Antibody Fv design against a bacterial response regulator

The target is a bacterial response regulator transcription factor, possibly a single domain of it.

Target sequence: MDSNPVSNPRILVVLEDDSLFAILSYKLERQGFQVSRASDGIQALERMEQQYFELLLIDILIQKLDGFQVMREIQQREQVQEPGAMVVISAREDEDDILSAFRLGCVDYVTIPFSINVLIARLYNALKHVQHSPVRTG

Starting Fv, numbered sequentially along each chain: VH: QVQLQESGPGLVKPSETLSLTCTVSGYSSTSYNVFNWIRQPFGKGLEWMGYIWPNGQTKFNPSLKNRVTISRDTSKNQFSLKLSSVTAADTAVYYCARSLFDGTIDYWGQGTTVTVSS VL: DIQMTQSPSSLSASVGDRVTITCRASQDISESLNWYQQKPGKAPKLLIYYAFFLQSGVPSRFSGSGSGTDYTFTISSLQPEDIATYFCQQSYHSSRTFGGGTKLEIK

Predicted complex (target, then binder):
């Protein structure tokens, strides 16, 4: 289905590494994204309680609550505004981990190492799955 | 802060295998610590040799013609370089280094000199 | 492999001068370029990453610019401690490559 991307889509980037975030934020802002950051799992949930995001980009290996725990909490907490689409980044390549992320509702699972330009293309593809209302699976 | 220290023999005979170890400390075991080997012949430029991710994935400089192996021992916080079939052209200072997965190298070891000589 | 052509190969300047070093990539590297300083007998040190970003703890007199294939490293006011060799490095392609280096000396 052809989609018109949301003008200035809001993305929450959940990453611990400051340098990687700086690079991603730079690239995403030049593409018209409104970029917000969370550096750990608790902060990610707090952001999503305060605001809707068209995209969530989340690393599994983050502090306080890992990415799987965050995705589970999104489905369980009514005060959390479920993002339009979730994309996972992870060094974990095990089939069970990948399948678990998809069962929790992610639309793409990007293994490390990855190209930043390819990640951005996958985020645009994930936007095509965002309908103007939240999509829930579960 | 990340600290890296190279160790291994400083002298290697031609046709043998150069073997070095890097001991790493002061980092989180998160997915973004990519470990590299870089070398520098005396008075010359830097040559990237390859990297290894914490999950074991590797990439190598194709100009080294598959002579390079990089491996890790997570129980010892170590990663290793093997360079086979060495010649005098492999005489250099060898650095281990931490990078982000995008290739930005932000922590370097002190370097260790390896001489290939009969 | 992506070739990195760095110029000049050596440079002599006075304290207080503006110093400019350039790096040209053989193809578009989408700002995936880093700058390193190597003092004699020492390991390289990261100064600038992703063409523009200043590494933590690096003085603000260092800066980077550029896009596509052409990148520039600048020291706005040269200091005596800036005597070093400077290298660019592309990180666009998984096979990382370095420029040939620029040896900077003080007159």
């Amino acid at each position: 289905m052809d989609s018109n991307p949301v003008s200035n889509p809001r993305i929450l980037v959940v990453l611990e590494d400051d340098s990687l975030f700086a690079i991603l934020s730079y690239k995403l802002e030049r593409q018209g994204f409104q970029v917000s950051r969370a550096s750990d799992g608790i902060q990610a949930l707090e952001r999503m309680e305060q605001q809707y995001f068209e995209l969530l980009l989340i690393d599994i290996l983050i502090q306080k609550l890992d990415g799987f725990q965050v995705m589970r909490e999104i489905q369980q907490r009514e005060q959390v505004q479920e993002p339009g689409a979730m994309v996972v980044i992870s060094a974990r390549e095990d089939e069970d981990d990948i399948l678990s992320a998809f069962r929790l509702g992610c639309v793409d699972y990007v293994t490390i190492p990855f190209s930043i330009n390819v990640l951005i293309a996958r985020l645009y593809n994930a936007l095509k799955h965002v309908q103007h209302s939240p999509v829930r699976t579960g | 802060q990340v600290q890296l220290q190279e160790s291994g023999p400083g002298l290697v005979k031609p046709s043998e295998t150069l073997s070095l170890t890097c001991t790493v400390s002061g980092y989180s075991s998160t997915s973004y610590n990519v470990f590299n080997w870089i070398r520098q012949p005396f008075g010359k430029g830097l040559e990237w040799m390859g990297y290894i991710w914490p999950n074991g994935q590797t990439k190598f400089n194709p100009s080294l013609k598959n002579r390079v192996t990089i491996s890790r021992d997570t129980s010892k916080n170590q990663f290793s370089l093997k360079l086979s079939s060495v010649t005098a052209a492999d005489t250099a200072v060898y650095y281990c280094a931490r990078s982000l997965f995008d290739g930005t190298i932000d922590y370097w070891g002190q370097g260790t000199t390896v001489t290939v000589s009969s | 492999d992506i070739q990195m052509t760095q110029s000049p190969s050596s440079l002599s300047a006075s304290v207080g001068d503006r110093v400019t070093i350039t790096c040209r990539a053989s193809q578009d590297i989408s700002e995936s370029l880093n700058w390193y300083q190597q003092k004699p007998g020492k390991a390289p040190k990261l100064l600038i990453y992703y063409a523009f970003f200043l590494q933590s703890g690096v003085p603000s007199r260092f800066s980077g610019s550029g896009s596509g294939t052409d990148y520039t490293f600048t020291i706005s006011s040269l200091q005596p401690e800036d005597i070093a060799t400077y290298f660019c490095q592309q990180s666009y392609h998984s096979s990382r490559t370095f420029g040939g280096g620029t040896k900077l000396e003080i007159k």

All structures and binding effects here are predicted by computation, not measured in a laboratory.

The first step is VH Asp102→Gln, and predicted binding is stronger. In CDR-H3, the aspartate only grazes target Ile23 and Ile116, whereas the glutamine rests against Ile116. A longer, uncharged side chain probably suits these hydrophobic neighbours better than a carboxylate. This design becomes the running best.

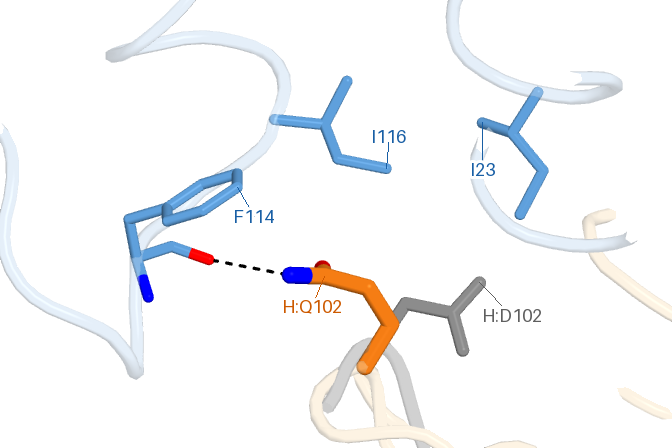
VH Asp102→Gln beside target Ile23, Phe114 and Ile116, with the old side chain gray, the new one orange and target residues blue. Throughout, dashed lines are the polar contacts of just the one model drawn; some don't hold up in repeat predictions, and the text doesn't count them.

VL Tyr49→Phe together with VL Phe53→Leu leaves predicted binding about the same. Framework position 49 keeps target Ser19 and Ile23 and adds Ala22, while the leucine in CDR-L2 meets Ala22, Ile23 and Tyr26 as the phenylalanine does. Neither the hydroxyl at 49 nor the ring at 53 appears essential. The pair is not kept.

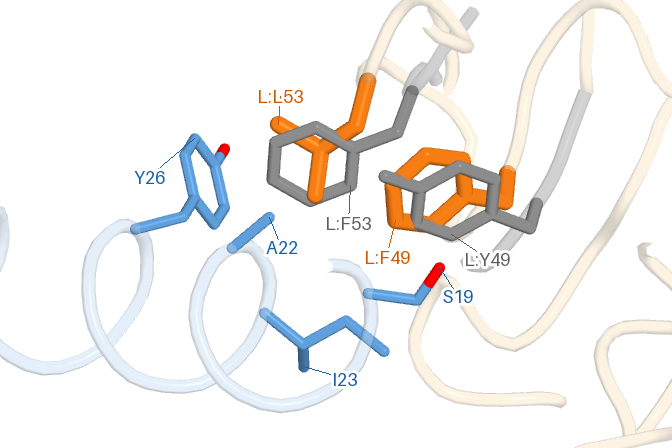
VL Tyr49→Phe and Phe53→Leu with target Ser19, Ala22, Ile23 and Tyr26.

With VH Gly103→Val, the prediction is essentially level. The valine gives this CDR-H3 position a new contact with target Ile23, but VH Leu100 loses target Ser19 and VH Gln102 loses target Ile116. Gain and losses may cancel, and the glycine stays.

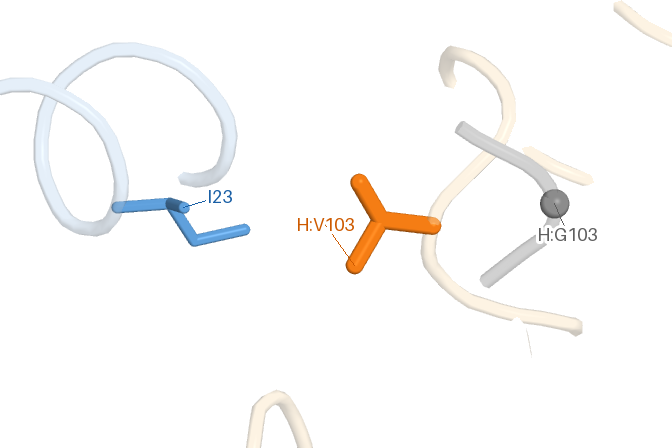
VH Gly103→Val next to target Ile23.

VL Tyr49→Ile comes out far behind in the prediction. The tyrosine lies against Ser19 and Ile23 on a target helix; with isoleucine, the Fv cannot be placed reliably on the target. Since phenylalanine is tolerated, the flat ring may be what matters. The substitution is dropped.

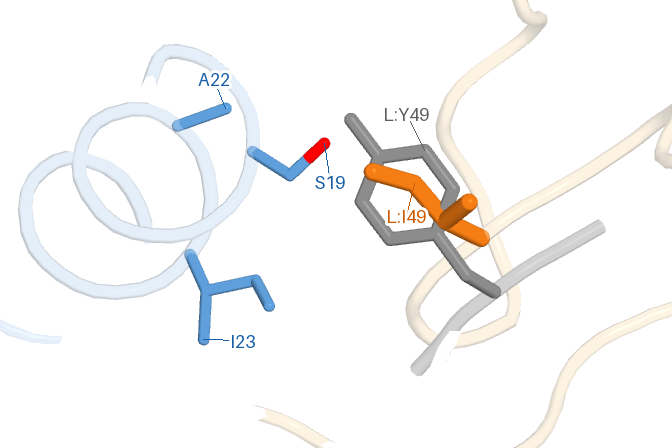
VL Tyr49→Ile with target Ser19, Ala22 and Ile23.

VL Glu31→Asp makes no real difference in silico. The CDR-L1 glutamate forms a salt bridge with target Lys27, which the shorter aspartate gives up for a faint contact with target Tyr26. That bridge apparently contributes little. The running best retains Glu31.

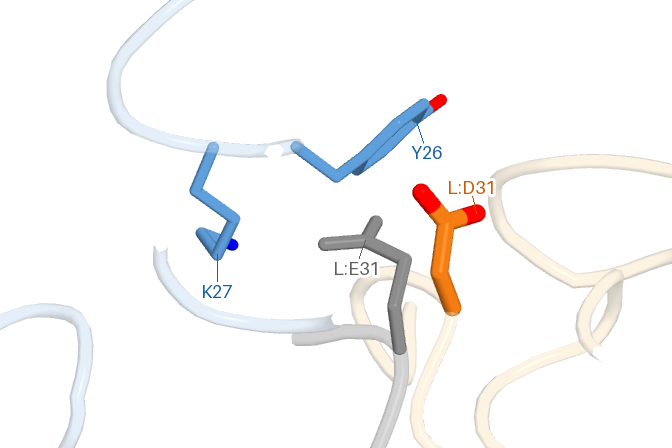
VL Glu31→Asp near target Tyr26 and Lys27.

VL Tyr49→Val is a much poorer predicted binder. In place of the tyrosine's contacts with target Ser19 and Ile23, there is no dependable model of the complex. Valine, like isoleucine, is hydrophobic but β-branched and shorter, which suggests that hydrophobicity cannot replace the ring's shape and reach. Tyr49 remains.

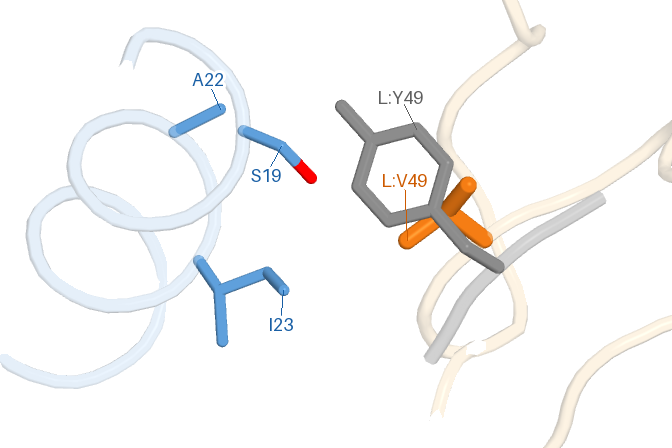
VL Tyr49→Val with target Ser19, Ala22 and Ile23.

After VH Phe101→Tyr, predicted binding is about unchanged. The CDR-H3 ring still sits against target Leu20 and Phe114, although it loses Ile112. This hydrophobic patch seems to accept a hydroxyl without rewarding it, and the phenylalanine is retained.

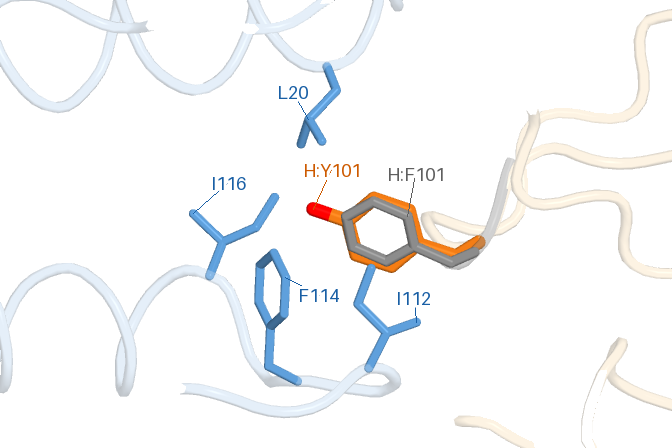
VH Phe101→Tyr among target Leu20, Ile112, Phe114 and Ile116.

The combination of VH Leu100→Phe and VL Tyr50→Leu underperforms badly in silico. In the running best, VH Leu100 touches target Asp17 and Ser19, and VL Tyr50, in CDR-L2, lies against target Ile23 and Lys27 and hydrogen-bonds to the lysine. The variant has no trustworthy binding position. Added bulk at 100 or the loss of the tyrosine could be responsible, and neither substitution is kept.

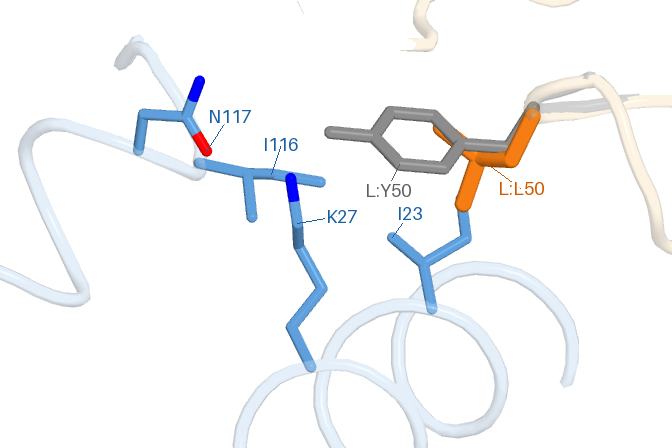
VL Tyr50→Leu, laid onto the earlier design's pose, with target Ile23, Lys27, Ile116 and Asn117.

VH Ser31→Lys with VH Tyr32→His, both in CDR-H1, comes out about even in the prediction. The serine only brushes target Leu61; the lysine leans on it, hydrogen-bonds to its backbone and forms a salt bridge with target Glu16. The histidine keeps the tyrosine's contacts with target Asp59 and Ile112 but lacks its hydrogen bond to Asp59. One change may offset the other, and the running best stands.

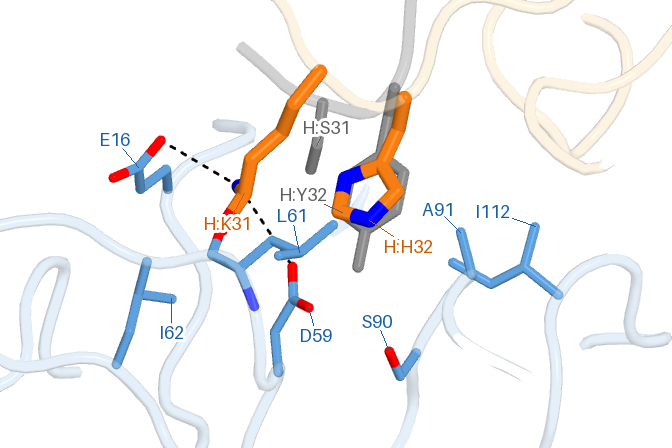
VH Ser31→Lys and Tyr32→His with target Glu16, Asp59, Leu61 and Ile112.

For VL Tyr50→Met, predicted binding is far weaker. The tyrosine's fit against target Ile23 and Lys27 gives way to an uncertain placement of the whole Fv. Methionine, like leucine, has neither a ring nor a hydroxyl to bond with the lysine, so either feature may be needed. Losing this tyrosine could also account for the earlier result with leucine. Tyr50 stays.

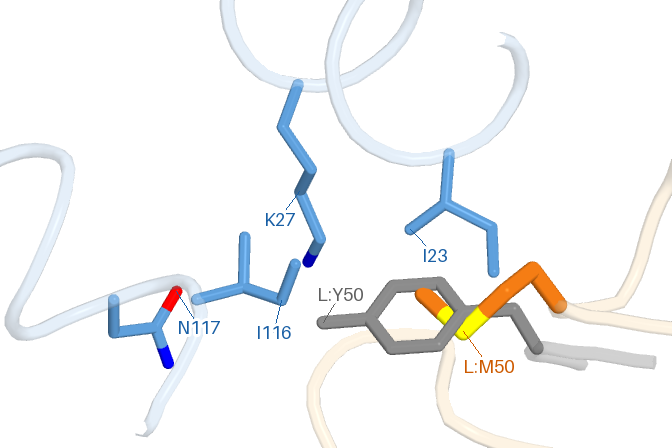
VL Tyr50→Met with target Ile23, Lys27, Ile116 and Asn117.

VH Thr30→Ser plus VL Ser32→Phe outperforms the running best in silico. VH position 30 has no stable target contact with either residue. In CDR-L1, the phenylalanine reaches target Ile116, which the serine does not. VH Phe101 also gains Ile116 and VH Tyr32 gains target Asp17 and Leu20, while VH Gln102 leaves Ile116 and VH Leu100 loses target Ser19. Better burial of Ile116 is a plausible cause, though neither substitution is tested alone. Both are carried forward.

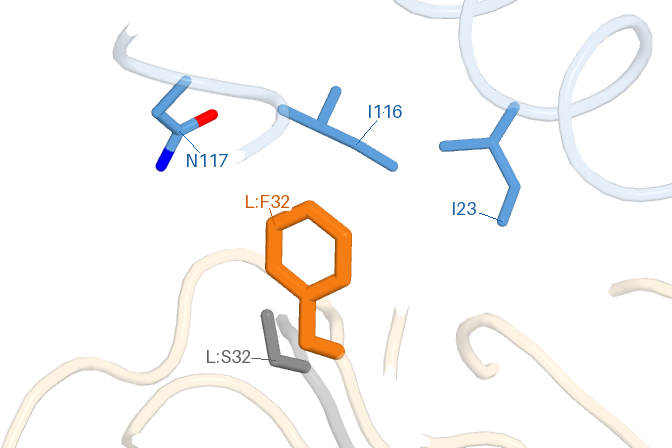
VL Ser32→Phe near target Ile23, Ile116 and Asn117.

Pairing VH Phe101→Leu with VL Phe32→Val gives a poorer predicted binder. VH Phe101 covers target Leu20, Phe114 and Ile116, but the leucine just skims Leu20, and the valine loses Ile116. In CDR-H2, VH Asn55 loses its hydrogen bond to target Glu93 and VH Gln57 its contact with target Pro113. The smaller side chains probably underfill the hydrophobic patch, though their shares cannot be separated. Both rings remain.

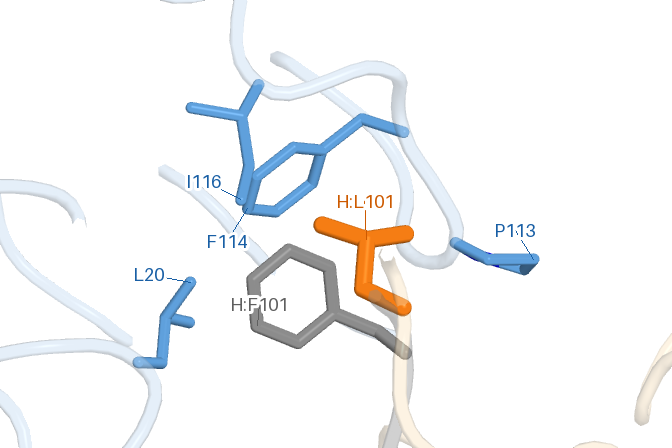
VH Phe101→Leu with target Leu20, Pro113, Phe114 and Ile116.

VH Leu100→Glu and VH Gln102→Phe together fall far behind in the prediction. At this point Leu100 lightly touches target Asp17 and Ser19, and Gln102 hydrogen-bonds to target Ser19 and rests on Ile23. No reliable complex emerges for the variant. The glutamate might repel Asp17, and the phenylalanine cannot make the side-chain hydrogen bond, but which matters is unresolved. The pair is discarded.

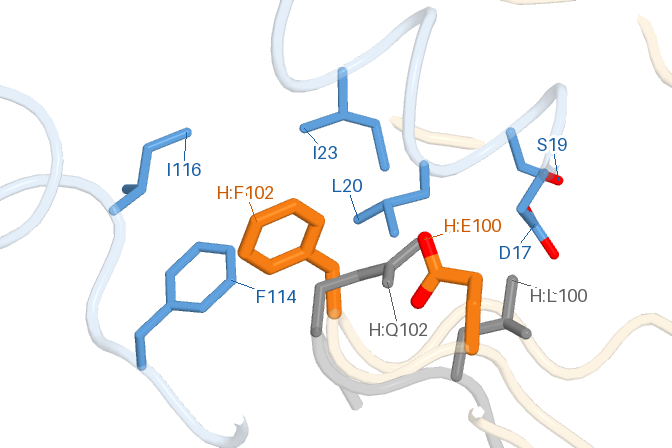
VH Leu100→Glu and Gln102→Phe with target Asp17, Ser19, Leu20 and Ile23.

With VL Phe53→Tyr, predicted binding is weaker. The phenylalanine spans target Ala22, Ile23 and Tyr26, while the tyrosine holds only Ala22; a new contact between VL Phe32 and target Lys27 does not make up for it. As leucine is tolerated here, the site seems to prefer a wholly nonpolar side chain. Phe53 is retained.

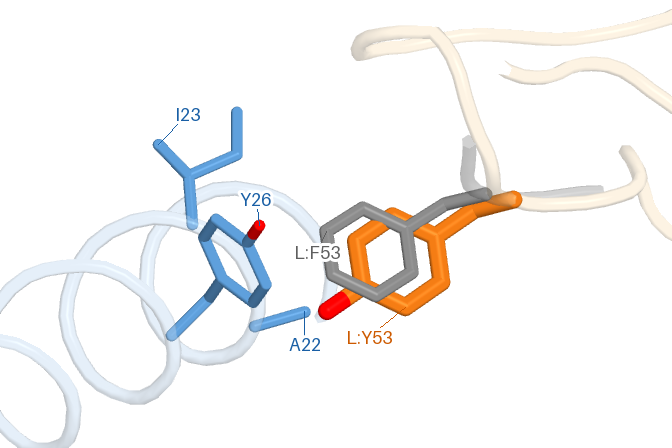
VL Phe53→Tyr with target Ala22, Ile23 and Tyr26.

VL Ser30→Asp comes out ahead in the prediction. The CDR-L1 serine hydrogen-bonds to target Asn117, and the aspartate keeps that bond while adding a salt bridge to target Lys27. The likely benefit is a complementary charge gained without giving up a contact. This becomes the running best.

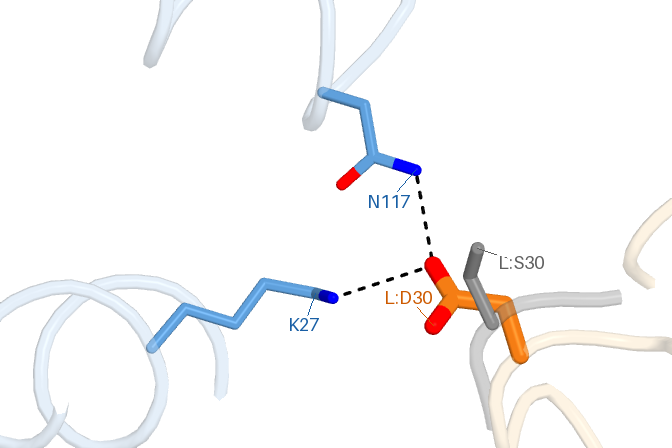
VL Ser30→Asp with target Lys27 and Asn117.

VH Gln57→Asn underperforms in silico. The glutamine lies against target Pro113, which the asparagine hardly reaches. Both are amides, so the missing methylene is the probable reason. Gln57 stays.

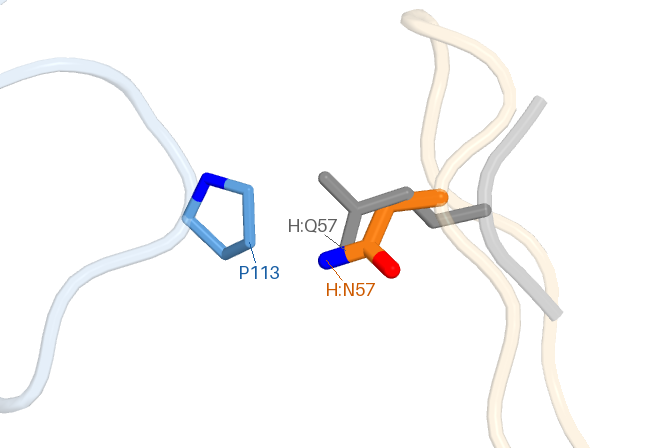
VH Gln57→Asn beside target Pro113.

VH Tyr32→Phe with VL Phe32→Tyr is a poorer predicted binder. VH Tyr32 contacts target Asp17, Leu20, Asp59 and Ile112 and hydrogen-bonds to Asp59, whereas the phenylalanine touches only Ile112 and Pro113. The new VL tyrosine all but loses target Ile116. VH Phe101 gains target Pro113 and VL Tyr49 gains target Ile23, but not to any net benefit. Removing a hydroxyl from an acidic site and adding one beside a hydrophobic residue could each be costly. Neither is adopted.

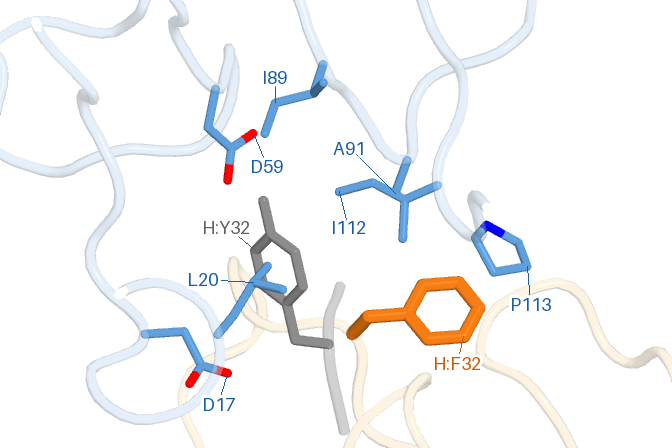
VH Tyr32→Phe with target Asp17, Leu20, Asp59, Ile112 and Pro113.

The best design overall carries VH Thr30→Ser, VH Asp102→Gln, VL Ser30→Asp and VL Ser32→Phe. It is a far better predicted binder than the starting Fv, and its interface is modelled with moderate confidence.

Final sequence: VH: QVQLQESGPGLVKPSETLSLTCTVSGYSSSSYNVFNWIRQPFGKGLEWMGYIWPNGQTKFNPSLKNRVTISRDTSKNQFSLKLSSVTAADTAVYYCARSLFQGTIDYWGQGTTVTVSS VL: DIQMTQSPSSLSASVGDRVTITCRASQDIDEFLNWYQQKPGKAPKLLIYYAFFLQSGVPSRFSGSGSGTDYTFTISSLQPEDIATYFCQQSYHSSRTFGGGTKLEIK

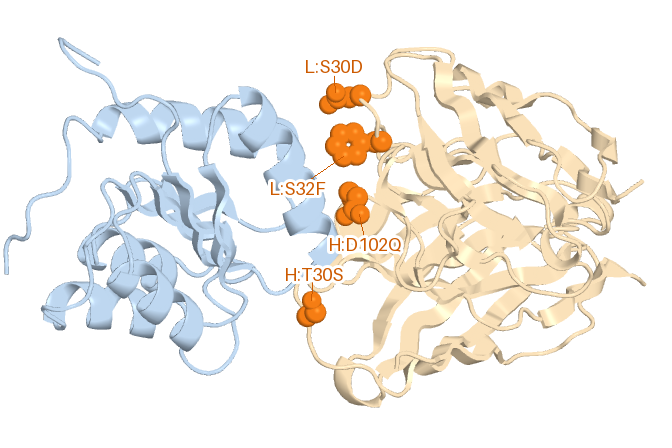
The whole final complex, with the target pale blue, the binder pale orange and side chains that differ from the start as orange spheres.

Along the target helix from Ser19 to Lys27, the predictions favor an aromatic ring at VL 49, tyrosine at VL 50, a nonpolar side chain at VL 53 and neutral glutamine over aspartate at VH 102. Over target Leu20, Phe114 and Ile116 they favor rings at VH 101 and VL 32, on evidence largely from paired substitutions. Among polar contacts, they favor aspartate at VL 30 for target Lys27 and Asn117, and probably a side chain able to hydrogen-bond to target Asp59 at VH 32. VH 57 needs glutamine's reach to target Pro113. VH Trp53, against target Ile112 and Pro113, VH Asn55, bonded to target Glu93, and VL Phe52, against target Tyr26, also carry the modelled interface but are never varied.

The predictions argue most strongly against aliphatic replacements at VL 49 and 50, and against glutamate at VH 100 combined with phenylalanine at VH 102. They also disfavor a hydroxyl at VL 53, a shorter amide at VH 57, shrinking VH 101 and VL 32 together, and moving the hydroxyl from VH 32 to VL 32.